The starting design is a nanobody modelled against a DUF4365 domain-containing protein from Bacillales. Residues are numbered sequentially along each chain, not by an antibody scheme.

Target sequence: MQFVTTPGVERLGSRDWNLIITIVTRLYQDNEYFLSFEAKTGNTVVTDGNENHLCTIDKLIFPPYVKVWAIYGDDGNSKYYTFLLPEEY

Starting nanobody: QVQLQESGGGLVQAGGSLRLSCAASGTTSSIYSMGWYRQAPGKERELVAGINSDDLTLYADSVKSRFTISRDNAKNTVYLQMNSLKPEDTAVYYCAATLIGDSEPKYWGQGTQVTVSS

A model of the two together, with the target as the first chain:
Amino acid sequence: MQFVTTPGVERLGSRDWNLIITIVTRLYQDNEYFLSFEAKTGNTVVTDGNENHLCTIDKLIFPPYVKVWAIYGDDGNSKYYTFLLPEEY
Amino acid sequence: QVQLQESGGGLVQAGGSLRLSCAASGTTSSIYSMGWYRQAPGKERELVAGINSDDLTLYADSVKSRFTISRDNAKNTVYLQMNSLKPEDTAVYYCAATLIGDSEPKYWGQGTQVTVSS
């Protein structure tokens, strides 16, 4: 499993990628292929592509007022998630 | 107390390949992750690839599938295999190390120039 960032996510600054990658890897085991990260009241809420709640993280892993997507891809050689801002889609 | 030494840069034609190496020395047991950043003239330094102590890899989208990061724990060395090189890959490539407990790189190499001609 590989992980990929876009310029928009890179510009958010330093992130706890170990925690983020751990969360995404766990959700991959649950067949969750579209993830939306959004800050809510000092926590981070993760939903799927249909706004269903997947988990809540008791810290801000991305800045407040930003939404970050993680989208599963498979190019035949590797399986990966791409982290991107919605406007980069 | 970590020193990083890059090698393997040079001039290459578009479509070609290069392999960068970064050897770490000093208190290497404190290193959690290592990676590569690049800086082209007039641009900000940007992430290229990283690898952590669990062998999980992180790539910039612009290099996904063309570049591969790997490491040799016995030698405290990380490698960047760069295939299908494009002129826009031209930059100074820096090795960086992030320590246990830190969220951003603390140690940097001096850089190695990669130039891709069309």

The nanobody lies alongside the target's N-terminal strand, its Thr57, Tyr59 and Asp61 forming backbone hydrogen bonds with target Phe3 and Thr5. In CDR2, Leu58 rests against target Phe3, Val4 and Trp17, and Leu56 against Ile21. Tyr32 of CDR1 meets Asn18 on a target helix, and Glu104 of CDR3 hydrogen-bonds to target Ser14. From the framework, Leu47 touches target Glu10, while Lys64 lies against target Val4 and Tyr80 and forms a salt bridge with Asp75.

All structures and changes in binding described here are computed, not measured in a laboratory. Every mutation is in the nanobody, and each variant is made from and compared with the best design so far, the incumbent.

## Variant 1: S103I

S103I is expected to reduce affinity. Ser103, in CDR3, only grazes target Arg15, and with isoleucine there the complex cannot be modelled with confidence. A branched hydrocarbon may be poorly suited to this polar target loop.

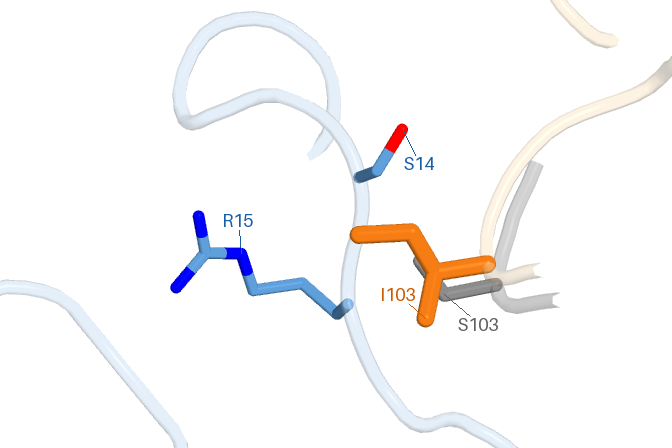
S103I overlaid on the earlier pose near target Ser14 and Arg15, with the old side chain gray, the new one orange and target residues blue. These views use one predicted model apiece and draw its polar contacts as dashes; the discussion ignores those that don't recur across predictions.

## Variant 2: Y59L/S103F

Y59L/S103F is also expected to lower affinity, and yields no reliable pose. It removes the binder ring that lies against target Gln2 and again puts a hydrophobic group near Arg15. Either mutation could be responsible.

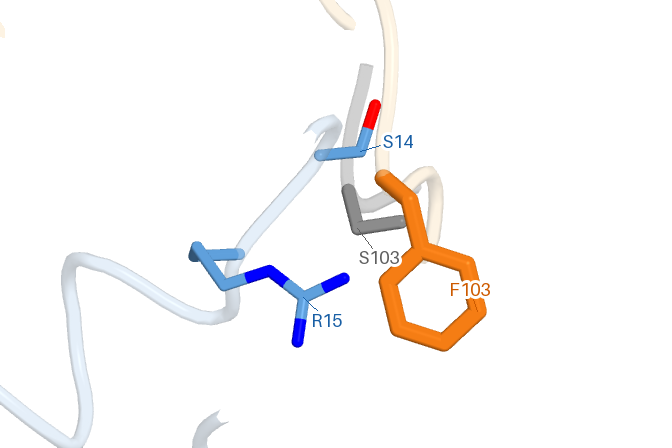
S103F superposed on the earlier pose, beside target Ser14 and Arg15.

## Variant 3: S103D

S103D is expected to enhance affinity. Where serine merely brushed target Arg15, aspartate lies against Asp16 and forms a salt bridge with target Lys59. The attraction to the lysine probably outweighs the cost of bringing two carboxylates close together. This variant becomes the incumbent.

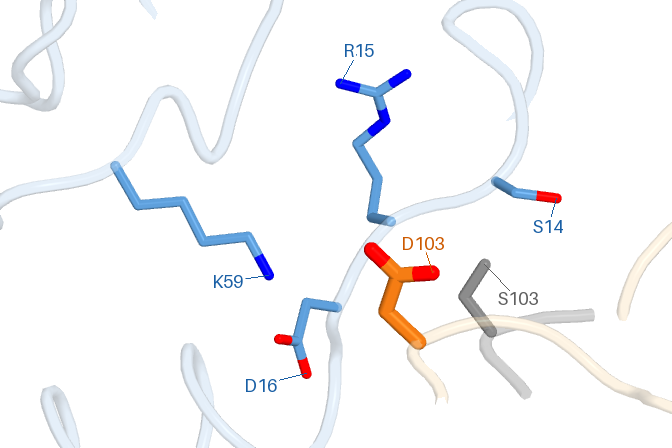
S103D with target Ser14, Arg15, Asp16 and Lys59.

## Variant 4: Y32S/L58T

With Y32S/L58T, affinity is expected to fall sharply. In the incumbent, Tyr32 covers target Asn18 and Leu58 sits against Phe3 and Trp17. Both replacements are smaller and polar, so lost packing is a plausible cause, but no dependable pose emerges and their effects cannot be separated.

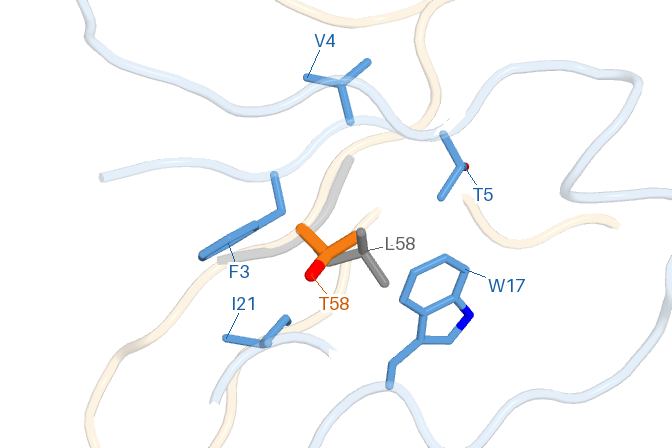
L58T placed on the earlier pose, among target Phe3, Val4, Thr5, Trp17 and Ile21.

## Variant 5: L58P/Y59Q

L58P/Y59Q is expected to reduce affinity greatly, leaving the binding arrangement uncertain. Both positions belong to the CDR2 segment that pairs with the target strand. Proline could distort that backbone and forfeit leucine's contact with target Phe3 and Trp17, while glutamine removes the ring beside Gln2.

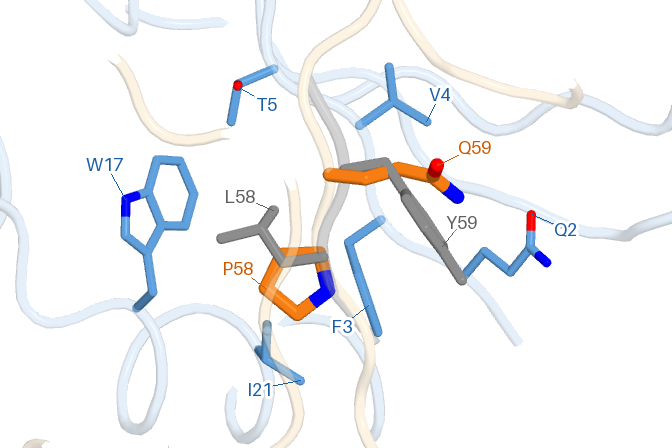
L58P/Y59Q overlaid on the earlier pose, with target Gln2 to Thr5, Trp17 and Ile21.

## Variant 6: Y59W

Y59W leaves expected affinity essentially unchanged. Tryptophan keeps tyrosine's contact with target Gln2 and its backbone bonds to Phe3 and Thr5, adding packing on Val4 and a further hydrogen bond to Thr5. The site appears to accept a larger ring without rewarding it, and Tyr59 stays.

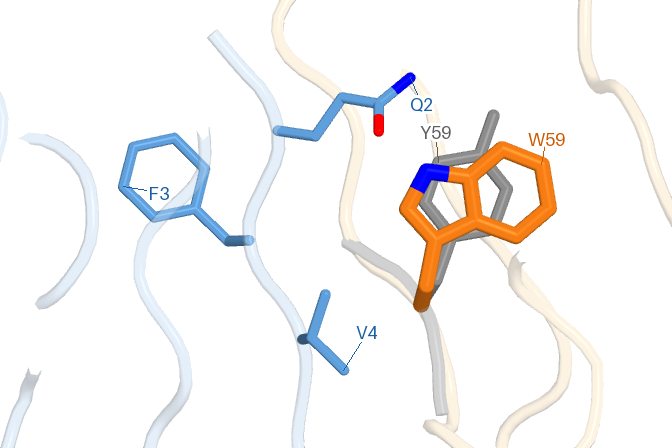
Y59W beside target Gln2, Phe3 and Val4.

## Variant 7: Y32E/L58F

For Y32E/L58F, a large loss of affinity is expected, and no pose is trustworthy. Glutamate replaces the ring on target Asn18, and phenylalanine replaces the leucine against Phe3 and Trp17. A rigid ring may fit badly among those target aromatics, although the accompanying mutation prevents a firm conclusion.

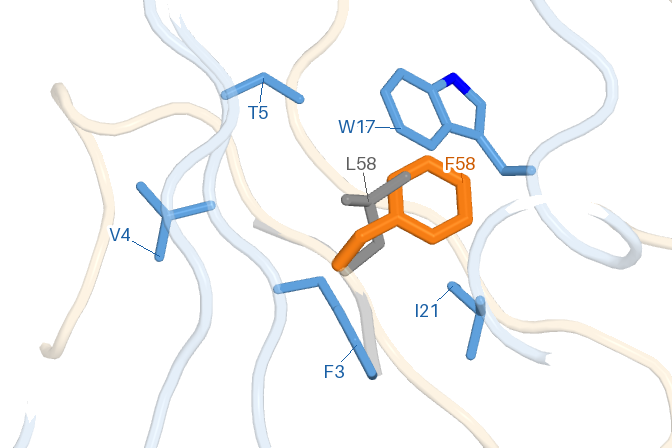
L58F with target Phe3, Val4, Thr5, Trp17 and Ile21.

## Variant 8: Y59Q/D103T

Y59Q/D103T is expected to weaken binding substantially. Threonine lacks the charge that pairs Asp103 with target Lys59, and glutamine lacks the aromatic face that Tyr59 offers to Gln2. Either loss might matter, but the modelled complex is too uncertain to show what happens.

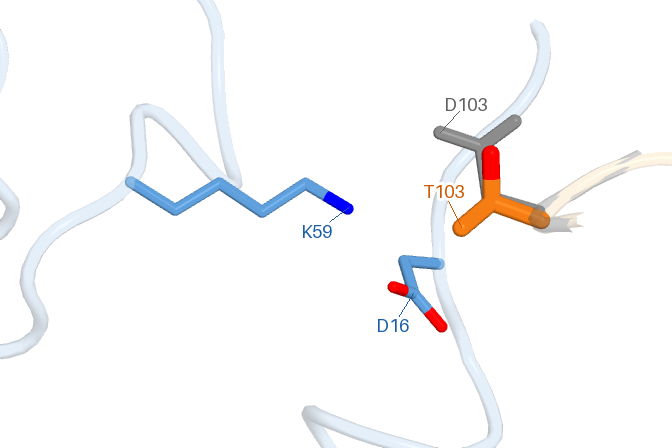
D103T superposed on the earlier pose, near target Asp16 and Lys59.

## Variant 9: N52D

N52D is expected to cause a steep drop in affinity. Asn52, in CDR2, has only a glancing contact with target Asn18, which does not explain why the variant has no credible pose. Aspartate preserves the size but exchanges a hydrogen-bond donor for a negative charge, which may be unwelcome here.

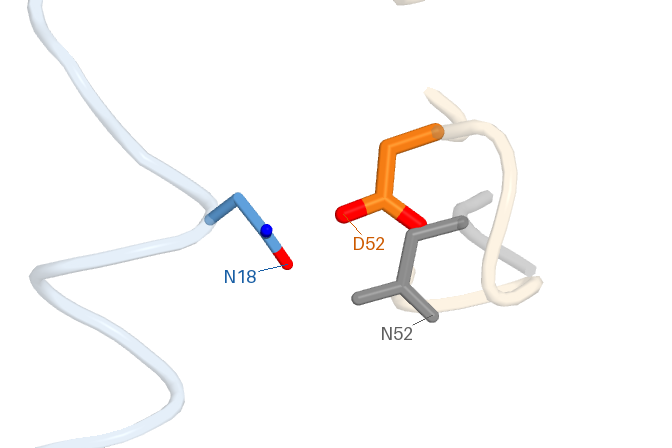
N52D next to target Asn18.

## Variant 10: Y32D/G101D

Y32D/G101D is expected to raise affinity. Asp32 hydrogen-bonds to target Asn18, which tyrosine only leaned on, and binder Asn52 now bonds to the same residue. Binder Asp103 also loses its close approach to the like-charged target Asp16. Position 101 has no persistent target contact before or after, so the new bonds around Asn18 offer the more direct explanation, though neither mutation is tested alone. Both are carried forward.

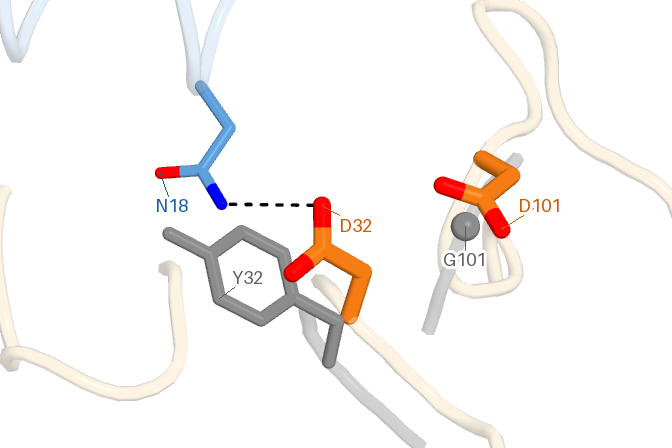
Y32D/G101D with target Asn18.

## Variant 11: T57W

A pronounced decrease in affinity is expected from T57W. Thr57 bonds to target Phe3 through its backbone, something tryptophan could in principle do too, yet no convincing pose is found. The bulky indole may crowd the end of the target strand or unsettle the shape of CDR2.

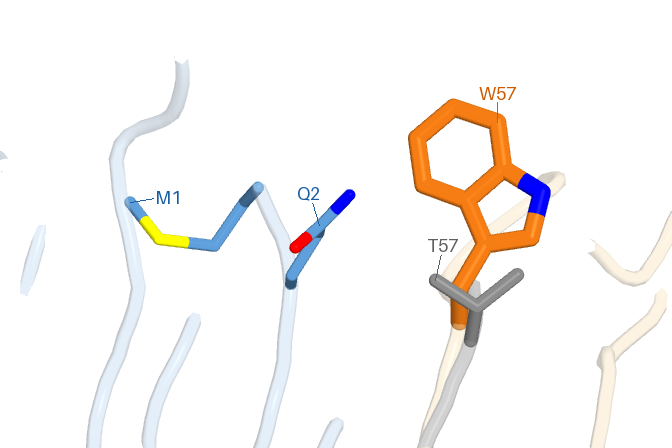
T57W near target Met1 and Gln2.

## Variant 12: D103Y

D103Y is expected to reduce affinity severely, and the complex is no longer modelled reliably. In this incumbent, Asp103 rests against target Asp16 without a steady salt bridge, so the loss cannot simply be put down to a broken ion pair. Together with the isoleucine result, it suggests that bulky, largely nonpolar groups suit this site poorly.

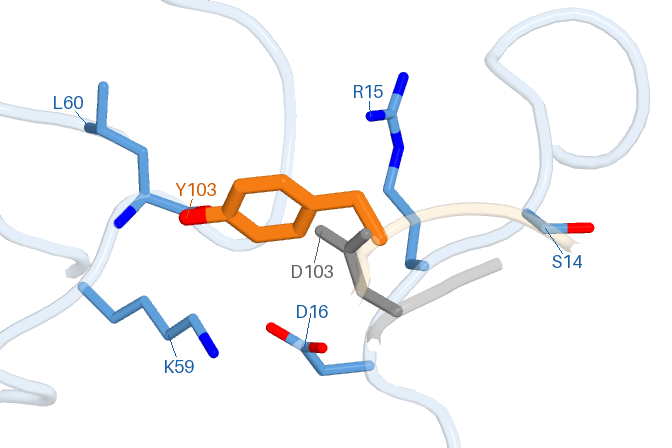
D103Y among target Ser14, Arg15, Asp16, Lys59 and Leu60.

## Variant 13: S33M

S33M is expected to enhance affinity greatly. Ser33, in CDR1, makes no lasting contact, whereas methionine reaches target Trp17 and Asn18. Its long, flexible side chain probably fills space against the helix that serine leaves empty, and sulfur packs well against aromatic rings. Elsewhere, binder Asp103 regains its salt bridge with target Lys59, along with its proximity to Asp16, and binder Leu58 loses touch with Val4. Met33 joins the incumbent.

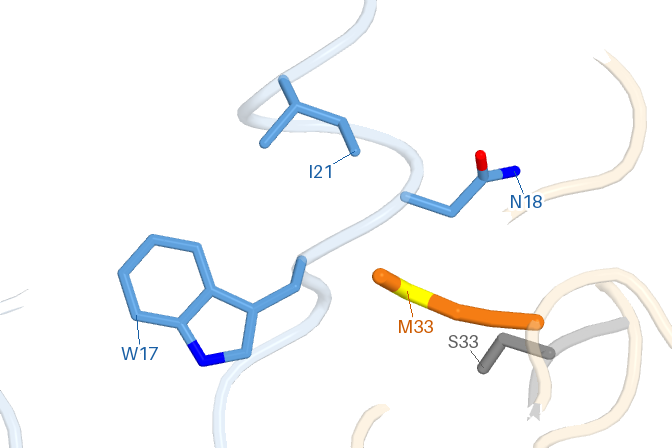
S33M with target Trp17, Asn18 and Ile21.

## Variant 14: D32E/Y59E

With D32E/Y59E, expected affinity falls heavily. Glu32 reproduces the contacts of Asp32, packing on and hydrogen-bonding to target Asn18 while lying near the like-charged Asp16. Binder Glu59 keeps the backbone bonds to Phe3 and Thr5 but loses the packing on Gln2. This points toward the missing ring, or the charge replacing it, without excluding a cost at position 32.

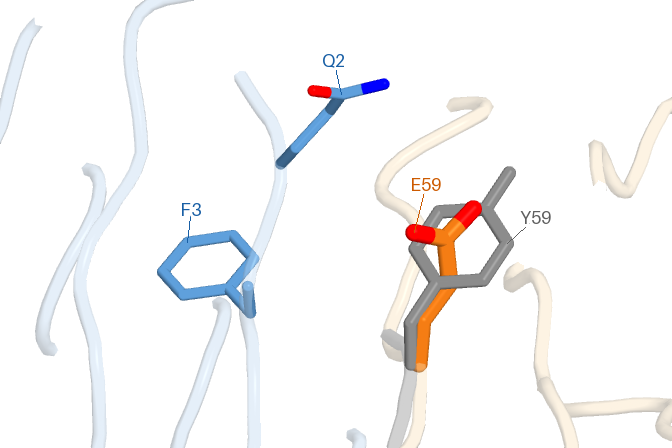
Y59E beside target Gln2 and Phe3.

## Variant 15: M33S/D103S

M33S/D103S is expected to bind far more weakly. Ser33 gives up methionine's packing on target Trp17 and Asn18. Ser103 touches Asp16 without the charge repulsion but cannot form the salt bridge to target Lys59. The loss agrees with the separate gains predicted earlier for methionine and aspartate.

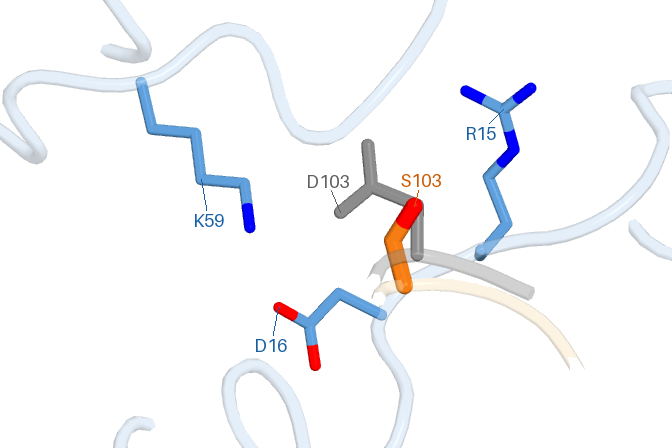
D103S with target Arg15, Asp16 and Lys59.

## Variant 16: Y59F

Y59F makes no appreciable difference to expected affinity. Phenylalanine preserves the contact with target Gln2 and the backbone pairing with Phe3 and Thr5, suggesting that tyrosine's hydroxyl is dispensable. Binder Leu56 gains packing on target Thr25, and binder Lys64 a hydrogen bond to Ser78, without evident benefit. The incumbent keeps tyrosine.

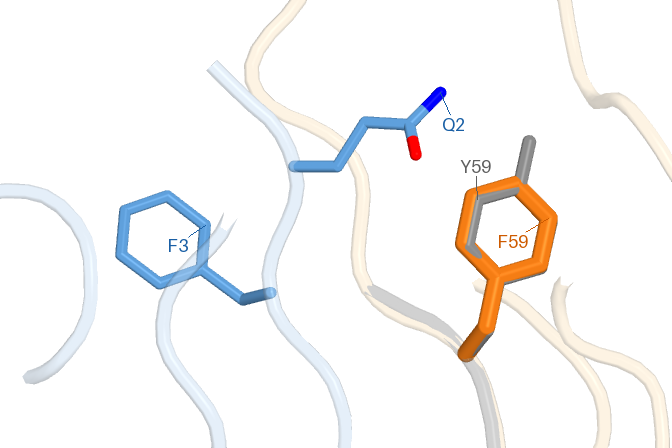
Y59F against target Gln2 and Phe3.

## Variant 17: S30I

After S30I, affinity is expected to stay about the same. Neither serine nor isoleucine at this CDR1 position engages the target consistently, so the added hydrophobic surface appears to have no partner. Binder Asn52 picks up some packing on target Asn18, but the mutation is not kept.

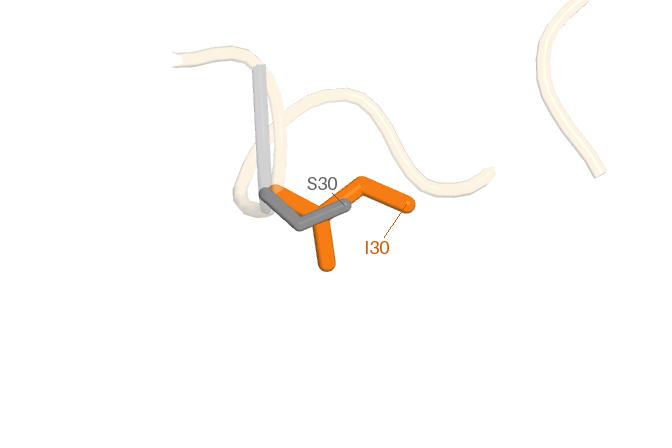
S30I, with no target residue near enough to be drawn.

## Variant 18: M33V

M33V is expected to reduce affinity sharply. Valine still touches target Asn18 but no longer reaches Trp17. Binder Asp32 loses its packing on Asn18, and binder Asp103 parts from both Lys59 and Asp16, while Leu58 recovers contact with target Val4. Since valine is also hydrophobic, methionine's advantage probably lies in its reach and flexibility. Met33 is retained.

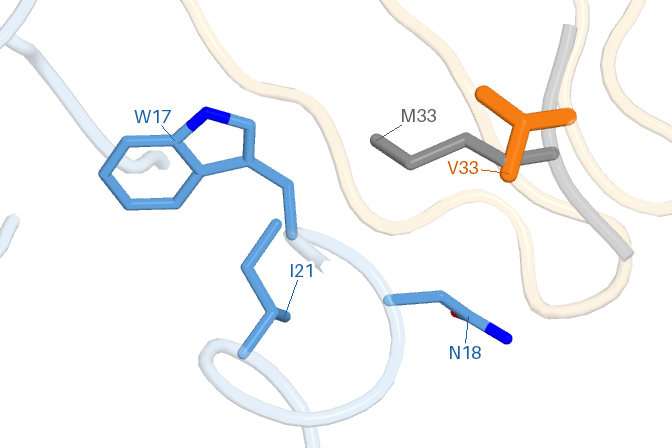
M33V with target Trp17, Asn18 and Ile21.

## The resulting design

The best design overall is variant 13, which carries Y32D/S33M/G101D/S103D. Its interface is modelled with confidence, and its expected affinity is much higher than that of the starting nanobody.

Final nanobody: QVQLQESGGGLVQAGGSLRLSCAASGTTSSIDMMGWYRQAPGKERELVAGINSDDLTLYADSVKSRFTISRDNAKNTVYLQMNSLKPEDTAVYYCAATLIDDDEPKYWGQGTQVTVSS

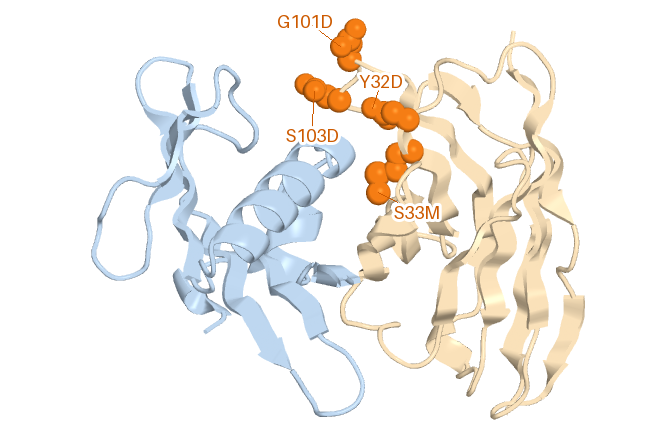
The final complex, with the target pale blue, the binder pale orange and side chains that differ from the start shown as orange spheres.

## What the target asks of a binder

The predictions favor a binder that pairs with the target's N-terminal strand while gripping the helix at Trp17 and Asn18. Binder residues 57, 59 and 61 supply the backbone bonds, supported by Leu56 and Leu58 on the hydrophobic surface of target Phe3, Trp17 and Ile21, and by Lys64 against target Asp75. Position 59 accepts tyrosine, phenylalanine or tryptophan about equally. Replacing that ring with a nonaromatic residue, or replacing Leu58, always accompanies a predicted loss, although such changes are only tested in pairs.

At the helix, the clearest preference is for a long, flexible hydrophobic side chain at binder position 33, where methionine reaches target Trp17 and neither serine nor valine does. Target Asn18 is well served by hydrogen bonds from Asp32 and Asn52, with the caveat that Asp32 arrives together with Asp101. At binder position 103, the predictions favor a small acidic residue able to reach target Lys59, even with Asp16 nearby. They argue against bulky nonpolar groups there, tryptophan at 57 and aspartate at 52, and show no gain from added hydrophobic bulk at 30, which makes no steady contact with the target.